Engineer: The target is acyl carrier protein from Gammaproteobacteria: MNISKESIKKLVADVLGVSLDKIDDELAVGDIPEWDSLAHMRIFASLESELGVVLDIEQTLDVEDVEDIVDAVLSK

The starting binder is an antibody Fv: VH: QITLKESGPTLVKPTQTLTLTCTFSGFPLESAGKRMSWIRQPPGKALEWLASIRKNDKKNYNPSLKSRLTVTKDTSKNQVVLTMTNMDPVDTATYYCARSLFLYFAYWGQGTLVTVSS VL: DIQMTQSPSSLSTSVGDRVTITCRASQDVSINLAWYQQKPGKAPKLLIYDATNLMSGVASRFSGSGSGTDFTFTISSLQPEDVATYFCQQSRNLPYTFGQGTKLEIK

A model of the two together, with the target as the first chain:
């Protein structure tokens, strides 16, 4: 398990199908067409399958930007 | 428990500027004001989204009203403020603040009725 | 702007009946549709997000279906406490827009 801010950002980039340089801390759901509601849920499924991080649905819905994802994962 | 409460004048004269404050509590101070919105509902009519503001100060406005709206926040006071200029009787409505979860409005204040009349 | 049209505008039916409300978007909103309940003098309450998913604490008699432009909200067995106005809302494009509402009453 290699959990870092960089590996989390790479995971997000892979799920969204965008280059890593688009993944800044303030990028949020709805900011680009690739980050829609389905992609949002796929990010959290990937966090569970690849990094073992599980958030409940209300926590998942309360996460909005890359900074929130990093904070949620690294606080685990 | 998350709470939101709108405050401000309930009666405004035409052409005046409306300023409404939403005070919120029940979530960590540093995360306060993540994605907050103002929505209004004229009596007996559909809800109308007015504006949103995020923790990074990004703002979105309803284009039909954009020239009249300003939304700001003060995270140290847990407040979001809506200013709407040049009020008209058609702007009579209940004004709500809301906090989003994801793309949807999950937490709402009780609303405040603003009447615009001479 | 995306127009959201609900049908019917009002509905009166009996406790225990199945209630169906439809919402039509003027253009494709994918699954980005929510349903709200609003009781007189109260703020709306979010019941369903992304067309089909119940919010935590929402009774299982409520359900949603659809994608694209046509969406359905169902109460499988109407209860007295379900008397309210129900709204759909799309969040695919700004401005976010709401349906005009369906007022649900018990006979």
């Amino acid at each position: 398990m290699n959990i870092s801010k960089e590996s989390i950002k790479k995971l997000v980039a892979d799920v969204l199908g965008v280059s890593l340089d688009k993944i800044d801390d303030e990028l949020a759901v709805g900011d680009i067409p690739e980050w829609d509601s389905l992609a949002h849920m796929r990010i959290f499924a990937s966090l569970e399958s690849e990094l073992g991080v599980v958030l409940d649905i209300e926590q998942t819905l309360d996460v909005e930007d890359v900074e929130d994802i990093v904070d949620a994962v690294l606080s685990k | 428990q998350i709470t939101l409460k709108e405050s401000g004048p309930t009666l405004v004269k035409p052409t005046q500027t409306l300023t409404l404050t939403c005070t919120f509590s029940g979530f960590p101070l540093e995360s306060a004001g993540k994605r907050m919105s103002w929505i209004r509902q004229p009596p007996g009519k559909a809800l109308e989204w007015l504006a949103s503001i995020r923790k990074n100060d990004k703002k979105n406005y309803n284009p039909s009203l954009k020239s009249r709206l300003t939304v700001t926040k003060d995270t140290s006071k847990n407040q979001v403020v809506l200013t709407m200029t040049n009020m008209d009787p058609v702007d009579t409505a209940t004004y709500y603040c809301a906090r989003s979860l994801f793309l949807y409005f999950a937490y709402w204040g009780q609303g405040t009725l603003v009447t615009v009349s001479s | 702007d995306i127009q959201m049209t609900q049908s019917p505008s009002s509905l009166s039916t009996s406790v225990g009946d199945r209630v169906t409300i439809t919402c039509r978007a003027s253009q494709d909103v994918s699954i980005n549709l929510a349903w709200y309940q609003q009781k007189p003098g109260k703020a709306p309450k979010l019941l369903i997000y992304d067309a089909t998913n119940l919010m935590s604490g929402v009774a299982s008699r409520f359900s949603g279906s659809g994608s694209g432009t046509d969406f359905t909200f169902t109460i499988s067995s109407l209860q007295p406490e379900d008397v309210a106005t129900y709204f759909c809302q799309q969040s695919r494009n700004l401005p976010y827009t709401f349906g005009q509402g369906t007022k649900l009453e018990i006979k």

Where do they meet?

Analyst: On an acidic surface, including target D31, D36, D62, E64, D65 and D68, with hydrophobic footholds at V29 and L61. All structures and binding verdicts here are predictions, untested by experiment. HC and LC mark the binder's heavy and light chains, and residues without either label belong to the target. Numbering runs sequentially along each chain, without an antibody scheme. Each mutant is compared with the incumbent, the best design so far.

Engineer: What does HC K34D do in CDR-H1?

Analyst: It is predicted to bind worse. The lysine lies at the fringe of D62, E64 and D68, while the aspartate only grazes E64. Contacts elsewhere with E26, V29 and L38 disappear too. A negative charge probably sits poorly among these carboxylates.

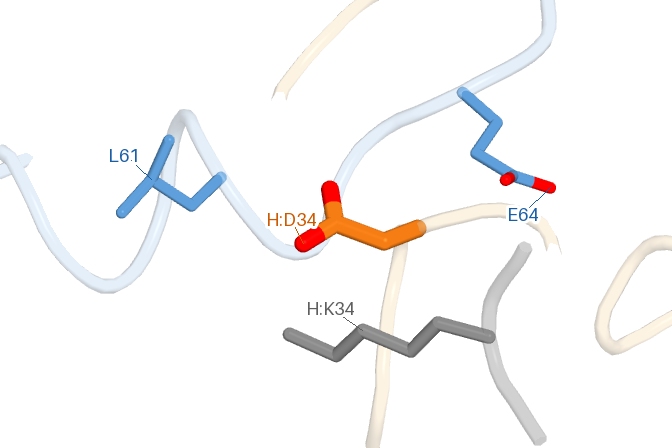
HC K34D near target L61 and E64, with the old binder laid onto the new pose: old side chain gray, new one orange, target residues blue. Each close-up shows one of several predicted models, with close polar atoms joined by dashes; a bond that most other predictions lack is treated as absent in the text.

Engineer: And LC Y49F, in the framework?

Analyst: The modelled interface is essentially unchanged. Either ring rests against L61, suggesting that the hydroxyl adds little. The incumbent keeps its tyrosine.

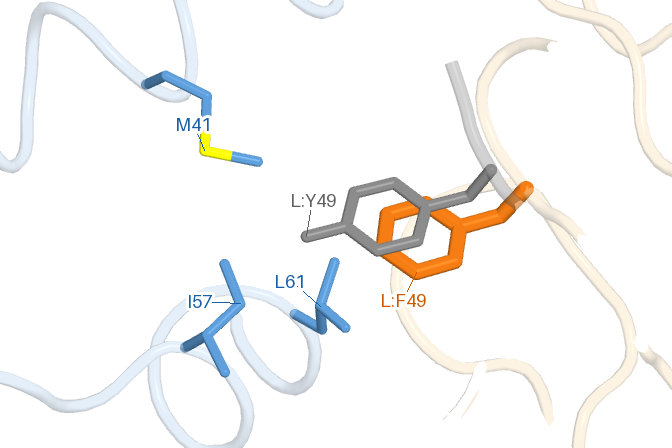
LC Y49F with target M41, I57 and L61.

Engineer: How about HC R35I + HC K55L, in CDR-H1 and CDR-H2?

Analyst: This mutant is a far poorer predicted binder. HC R35 brushes V29 and E64, and HC K55 forms salt bridges with D65 and D68. The mutant cannot be placed reliably, so its contacts are unknown. Losing positive charge against an acidic surface is a plausible cause, but neither replacement can be blamed alone.

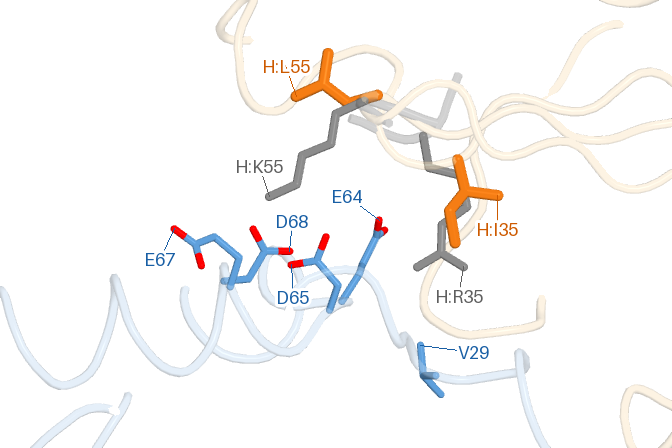
HC R35I + HC K55L with target V29, E64, D65, E67 and D68.

Engineer: What happens with HC L103R in CDR-H3?

Analyst: The modelled interface deteriorates sharply. Leucine sits against V29, whereas arginine leaves no trustworthy binding geometry to inspect. Even on an acidic target, a long, charged side chain may be unwelcome at a hydrophobic spot.

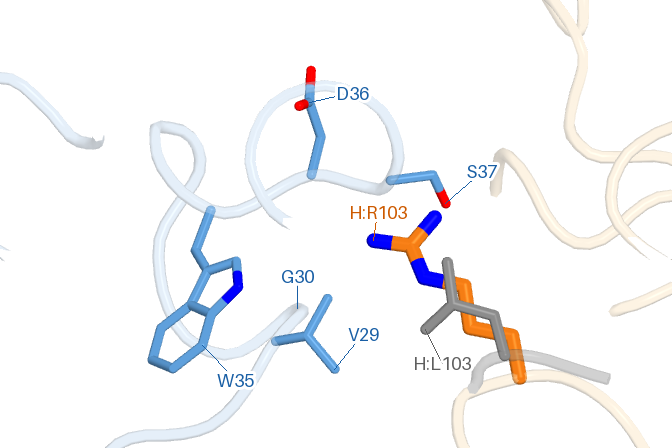
HC L103R with target V29, G30, W35, D36 and S37.

Engineer: And HC L101N in the same loop?

Analyst: The modelled interaction gets weaker. Leucine lies against both L61 and D62, but asparagine retains only L61. The smaller, polar amide presumably covers this patch less well.

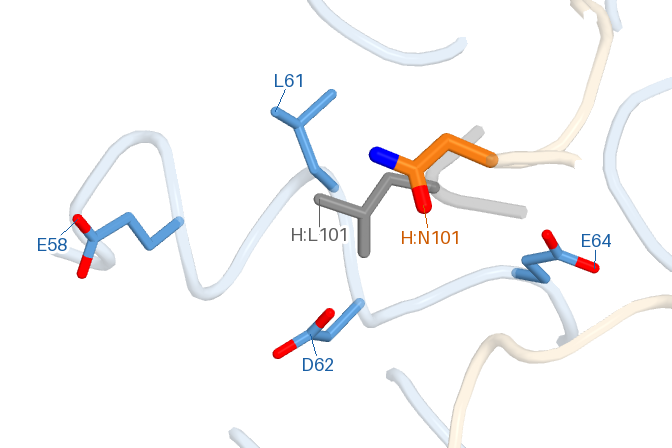
HC L101N with target E58, L61, D62 and E64.

Engineer: What about HC N56K in CDR-H2?

Analyst: Predicted binding stays about level. Lysine preserves asparagine's contact with E26 and adds salt bridges to E26 and E67, while HC R54 gains one to D65. However, HC K58 loses its bridge to D31, and HC F102 leaves V29. The gains and losses appear to cancel, and the starting design remains the incumbent.

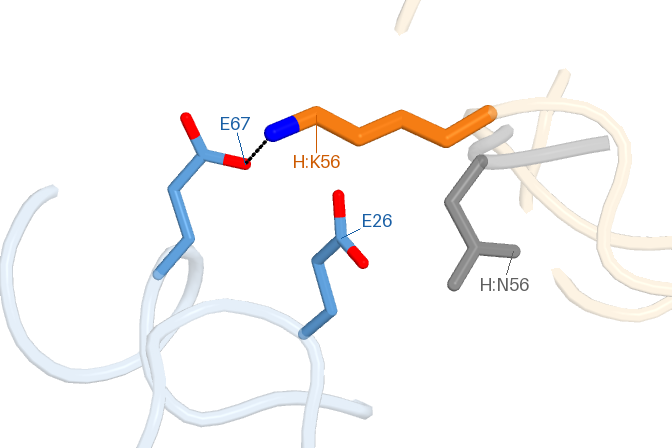
HC N56K with target E26 and E67.

Engineer: How does LC N32E fare in CDR-L1?

Analyst: It is predicted to bind better and becomes the incumbent. Asparagine hydrogen-bonds to S37, while glutamate nestles against that residue and bonds to its backbone. A carboxylate is a good acceptor for a backbone NH near the start of a helix, which may outweigh the like charge of nearby D36.

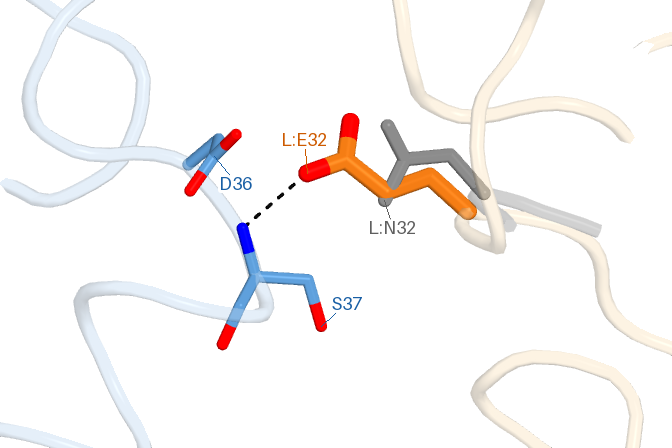
LC N32E with target D36 and S37.

Engineer: On that background, what of HC K55Y + LC D50L, the latter in CDR-L2?

Analyst: The pair is predicted to destabilize the complex. In the incumbent, HC K55 bridges to D65, E67 and D68; tyrosine offers hydrogen bonds and packing with D65 and D68 instead. LC L50 gives up the aspartate's hydrogen bond to S37 and only skims the surface. Heavy-chain links to D31, D62 and E64 also go. Either lost charge pairing or lost hydrogen bonding could be responsible.

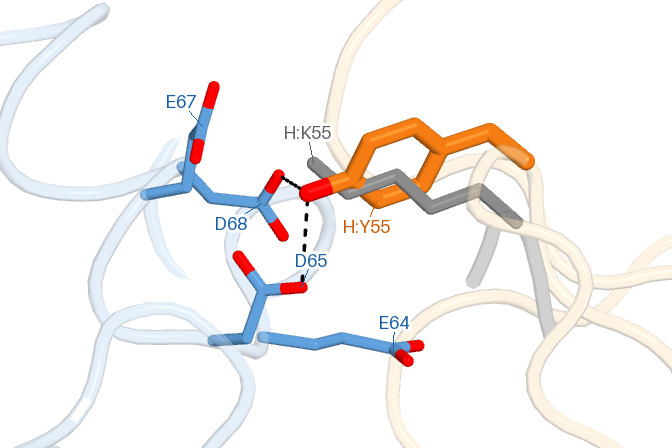
HC K55Y with target E64, D65, E67 and D68.

Engineer: What does HC R99V do in CDR-H3?

Analyst: It gives a poorer predicted binder. Arginine forms a salt bridge with D62, whereas valine makes no lasting target contact, and HC S31 loses its hydrogen bond to D62 as well. Valine seems to lack both the reach and the charge for this position.

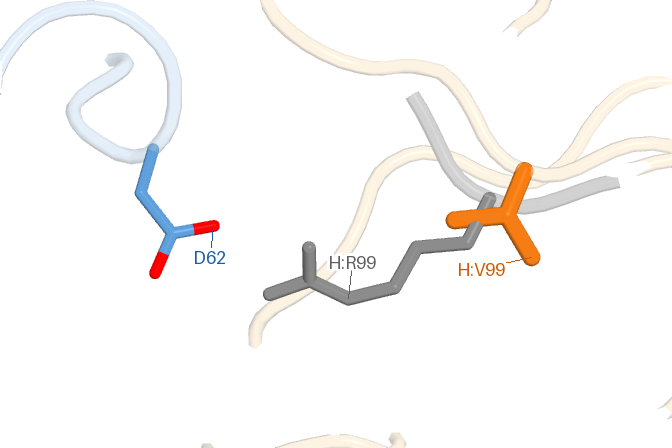
HC R99V with target D62.

Engineer: And HC R99Y?

Analyst: The modelled interaction weakens here too. Tyrosine reaches D62, but with a hydrogen bond in place of the salt bridge, and the backbone bond between HC R35 and E64 is lost. Taken with valine, this suggests that reach is insufficient without positive charge.

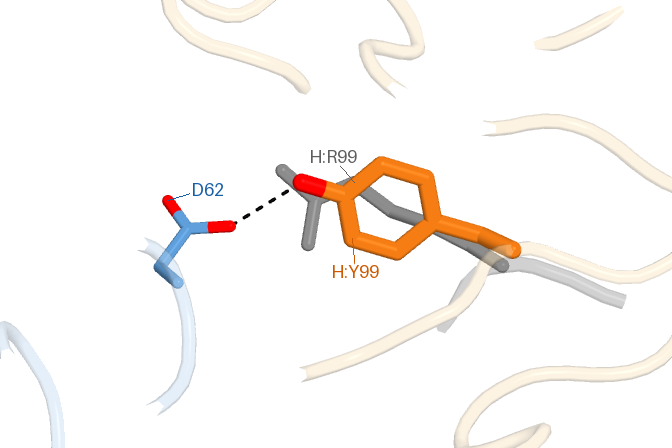
HC R99Y with target D62.

Engineer: What about HC F102L, also in CDR-H3?

Analyst: The modelled interface improves, and this replacement is carried forward. Phenylalanine contacts V29, S37, H40, M41 and L61. Leucine keeps V29, H40 and L61, including the backbone-to-backbone hydrogen bond with L61, although HC S31 lets go of D62. The contacts alone do not explain the gain; perhaps the smaller side chain fits with less strain.

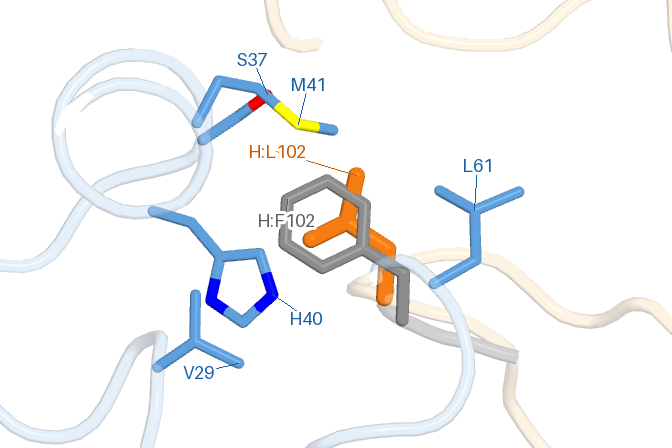
HC F102L with target V29, S37, H40, M41 and L61.

Engineer: Next door, how does HC L103W fare?

Analyst: It is predicted to bind much worse. Tryptophan keeps leucine's contact with V29 and extends to D36 and S37. Hydrogen bonds appear elsewhere, to E58, D62 and E64, while HC N56 leaves E26. These changes do not account for so large a decline, but alongside the arginine result they suggest that this spot tolerates large side chains poorly.

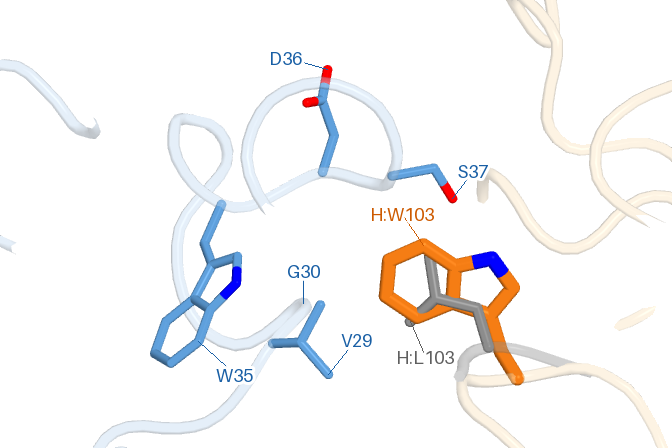
HC L103W with target V29, G30, W35, D36 and S37.

Engineer: What happens with LC E32H?

Analyst: The modelled interaction gets far weaker. Histidine lies against D36 and S37 and hydrogen-bonds to S37, but glutamate's bond to the backbone is gone. LC R92 also loses its salt bridge to D36, though HC R54 gains one to E64. Relieving the like-charge contact apparently cannot make up for those losses.

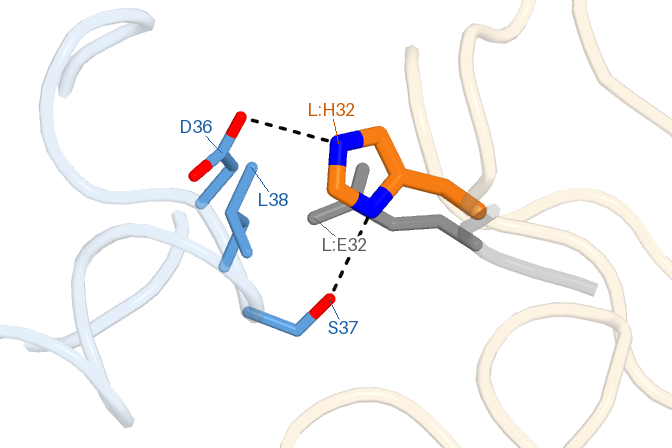
LC E32H with target D36, S37 and L38.

Engineer: And LC V29I in CDR-L1?

Analyst: It makes no appreciable difference to predicted binding. Neither side chain engages the target consistently, so an extra methyl group probably has little to act on. Valine stays.

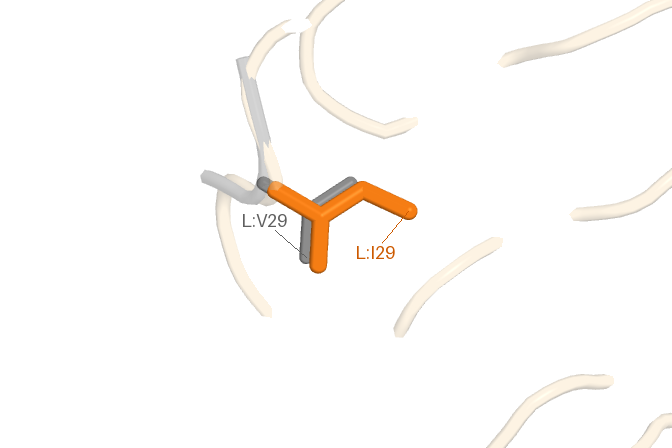
LC V29I, with no target residue close enough to be drawn.

Engineer: What about HC R54Q + HC N56S in CDR-H2?

Analyst: Together they are predicted to stabilize the complex, and both enter the incumbent. Glutamine gives up arginine's salt bridge to D31 and hydrogen bond to the E26 backbone, making only glancing contacts. Serine touches E26 as asparagine does. Elsewhere, HC S31 regains its bond to D62, and HC K55 adds a backbone hydrogen bond with E64. Smaller residues may let the loops settle better, but the credit belongs to the pair.

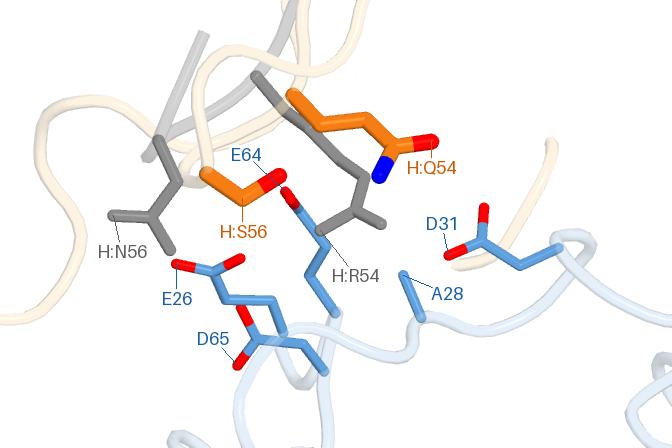
HC R54Q + HC N56S with target E26, A28, D31, E64 and D65.

Engineer: How does HC R35Q compare?

Analyst: The modelled interface holds steady, so arginine is retained. Glutamine loses the hydrogen bond to the V29 backbone but keeps the backbone bond with E64, and HC Q54 picks up a hydrogen bond to D31. Positive charge seems dispensable here, at least in this background.

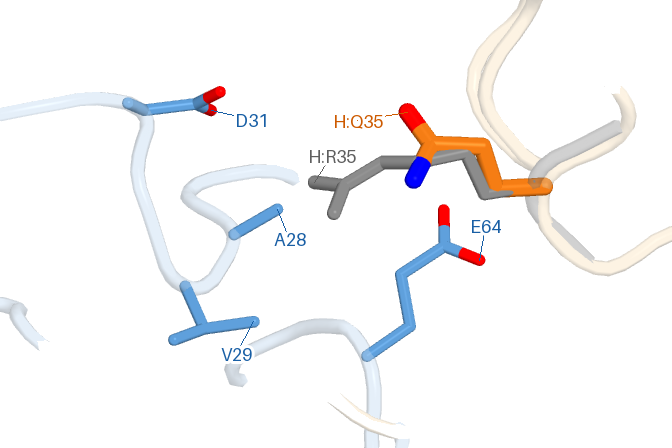
HC R35Q with target A28, V29, D31 and E64.

Engineer: What of HC S56R + LC R92N, the latter in CDR-L3?

Analyst: That mutant is a poorer predicted binder. HC R56 stays against E26 and adds a salt bridge to E67, but LC N92 falls out of contact, forfeiting the bridge to D36. Some extra packing elsewhere does not compensate. The lost bridge may matter more than the new one, though neither replacement is examined alone.

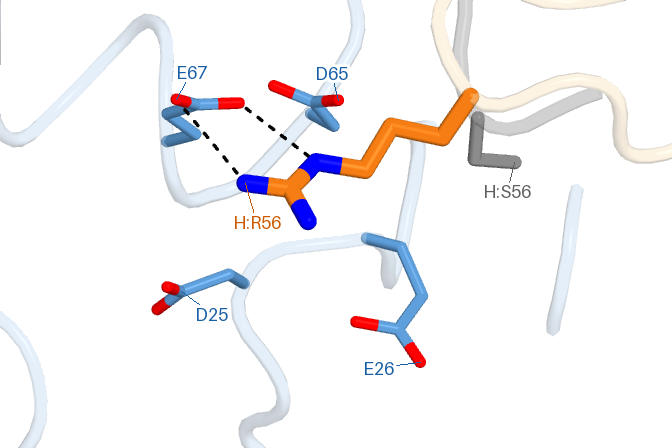
HC S56R with target D25, E26, D65 and E67.

Engineer: And HC K34E + HC L101M?

Analyst: The modelled interface deteriorates. In the incumbent, HC K34 forms salt bridges with D62 and D68, bonds to the D62 backbone and leans on E64. Glutamate makes only a backbone hydrogen bond with E64. Methionine keeps L61 but loses D62, and HC K55 loses its bridges to D65 and E67, although CDR-H1 makes some new contacts. Repulsion would fit the HC K34D result, but methionine may contribute too.

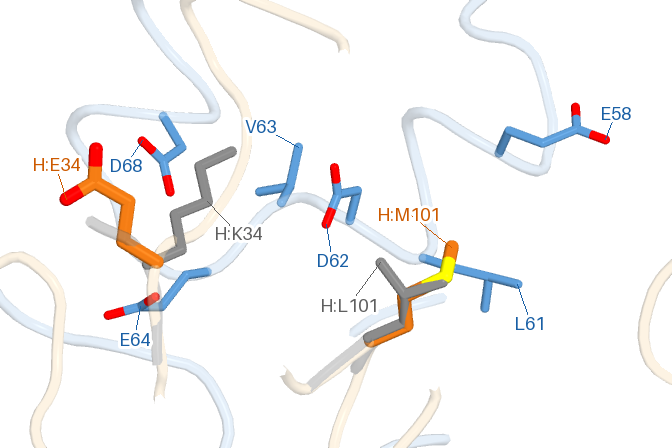
HC K34E + HC L101M with target E58, L61, D62, V63, E64 and D68.

Engineer: Which design comes out best overall?

Analyst: The one carrying HC R54Q + HC N56S + HC F102L + LC N32E. It is predicted to bind far better than the start, with a confidently modelled interface. Its sequence is: VH: QITLKESGPTLVKPTQTLTLTCTFSGFPLESAGKRMSWIRQPPGKALEWLASIQKSDKKNYNPSLKSRLTVTKDTSKNQVVLTMTNMDPVDTATYYCARSLLLYFAYWGQGTLVTVSS VL: DIQMTQSPSSLSTSVGDRVTITCRASQDVSIELAWYQQKPGKAPKLLIYDATNLMSGVASRFSGSGSGTDFTFTISSLQPEDVATYFCQQSRNLPYTFGQGTKLEIK

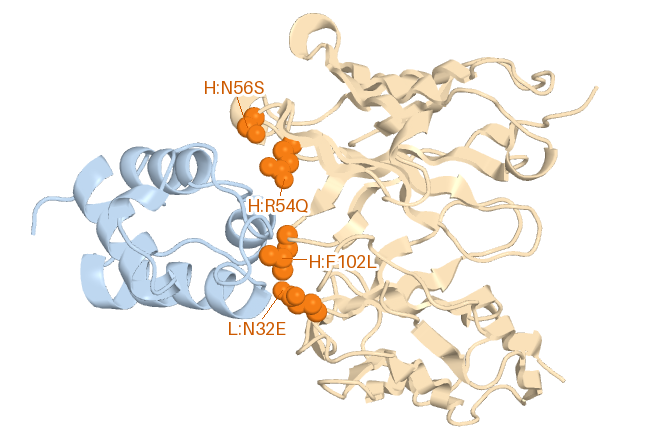
The whole final complex, with the target pale blue, the binder pale orange and side chains that differ from the start as orange spheres.

Engineer: So what does this target want from a binder?

Analyst: The predictions favor positive side chains facing the acidic stretch from D62 to D68, as with HC K34, HC R99 and probably HC K55. LC R92 opposite D36 also looks useful, though the evidence for it and HC K55 comes from paired replacements. In CDR-H3 they favor medium-sized hydrophobic residues, with HC L101, HC L102 and HC L103 covering L61, H40 and V29. At S37 they favor LC E32 as an acceptor for the backbone, and in CDR-H2 the neutral polar pair HC Q54 and HC S56.

They argue against acids at HC position 34, neutral replacements for HC R99, asparagine for HC L101, large residues for HC L103 and histidine for LC E32. Extra positive charge or extra contacts do not reliably strengthen predicted binding, so each side chain is best matched to the particular patch it faces.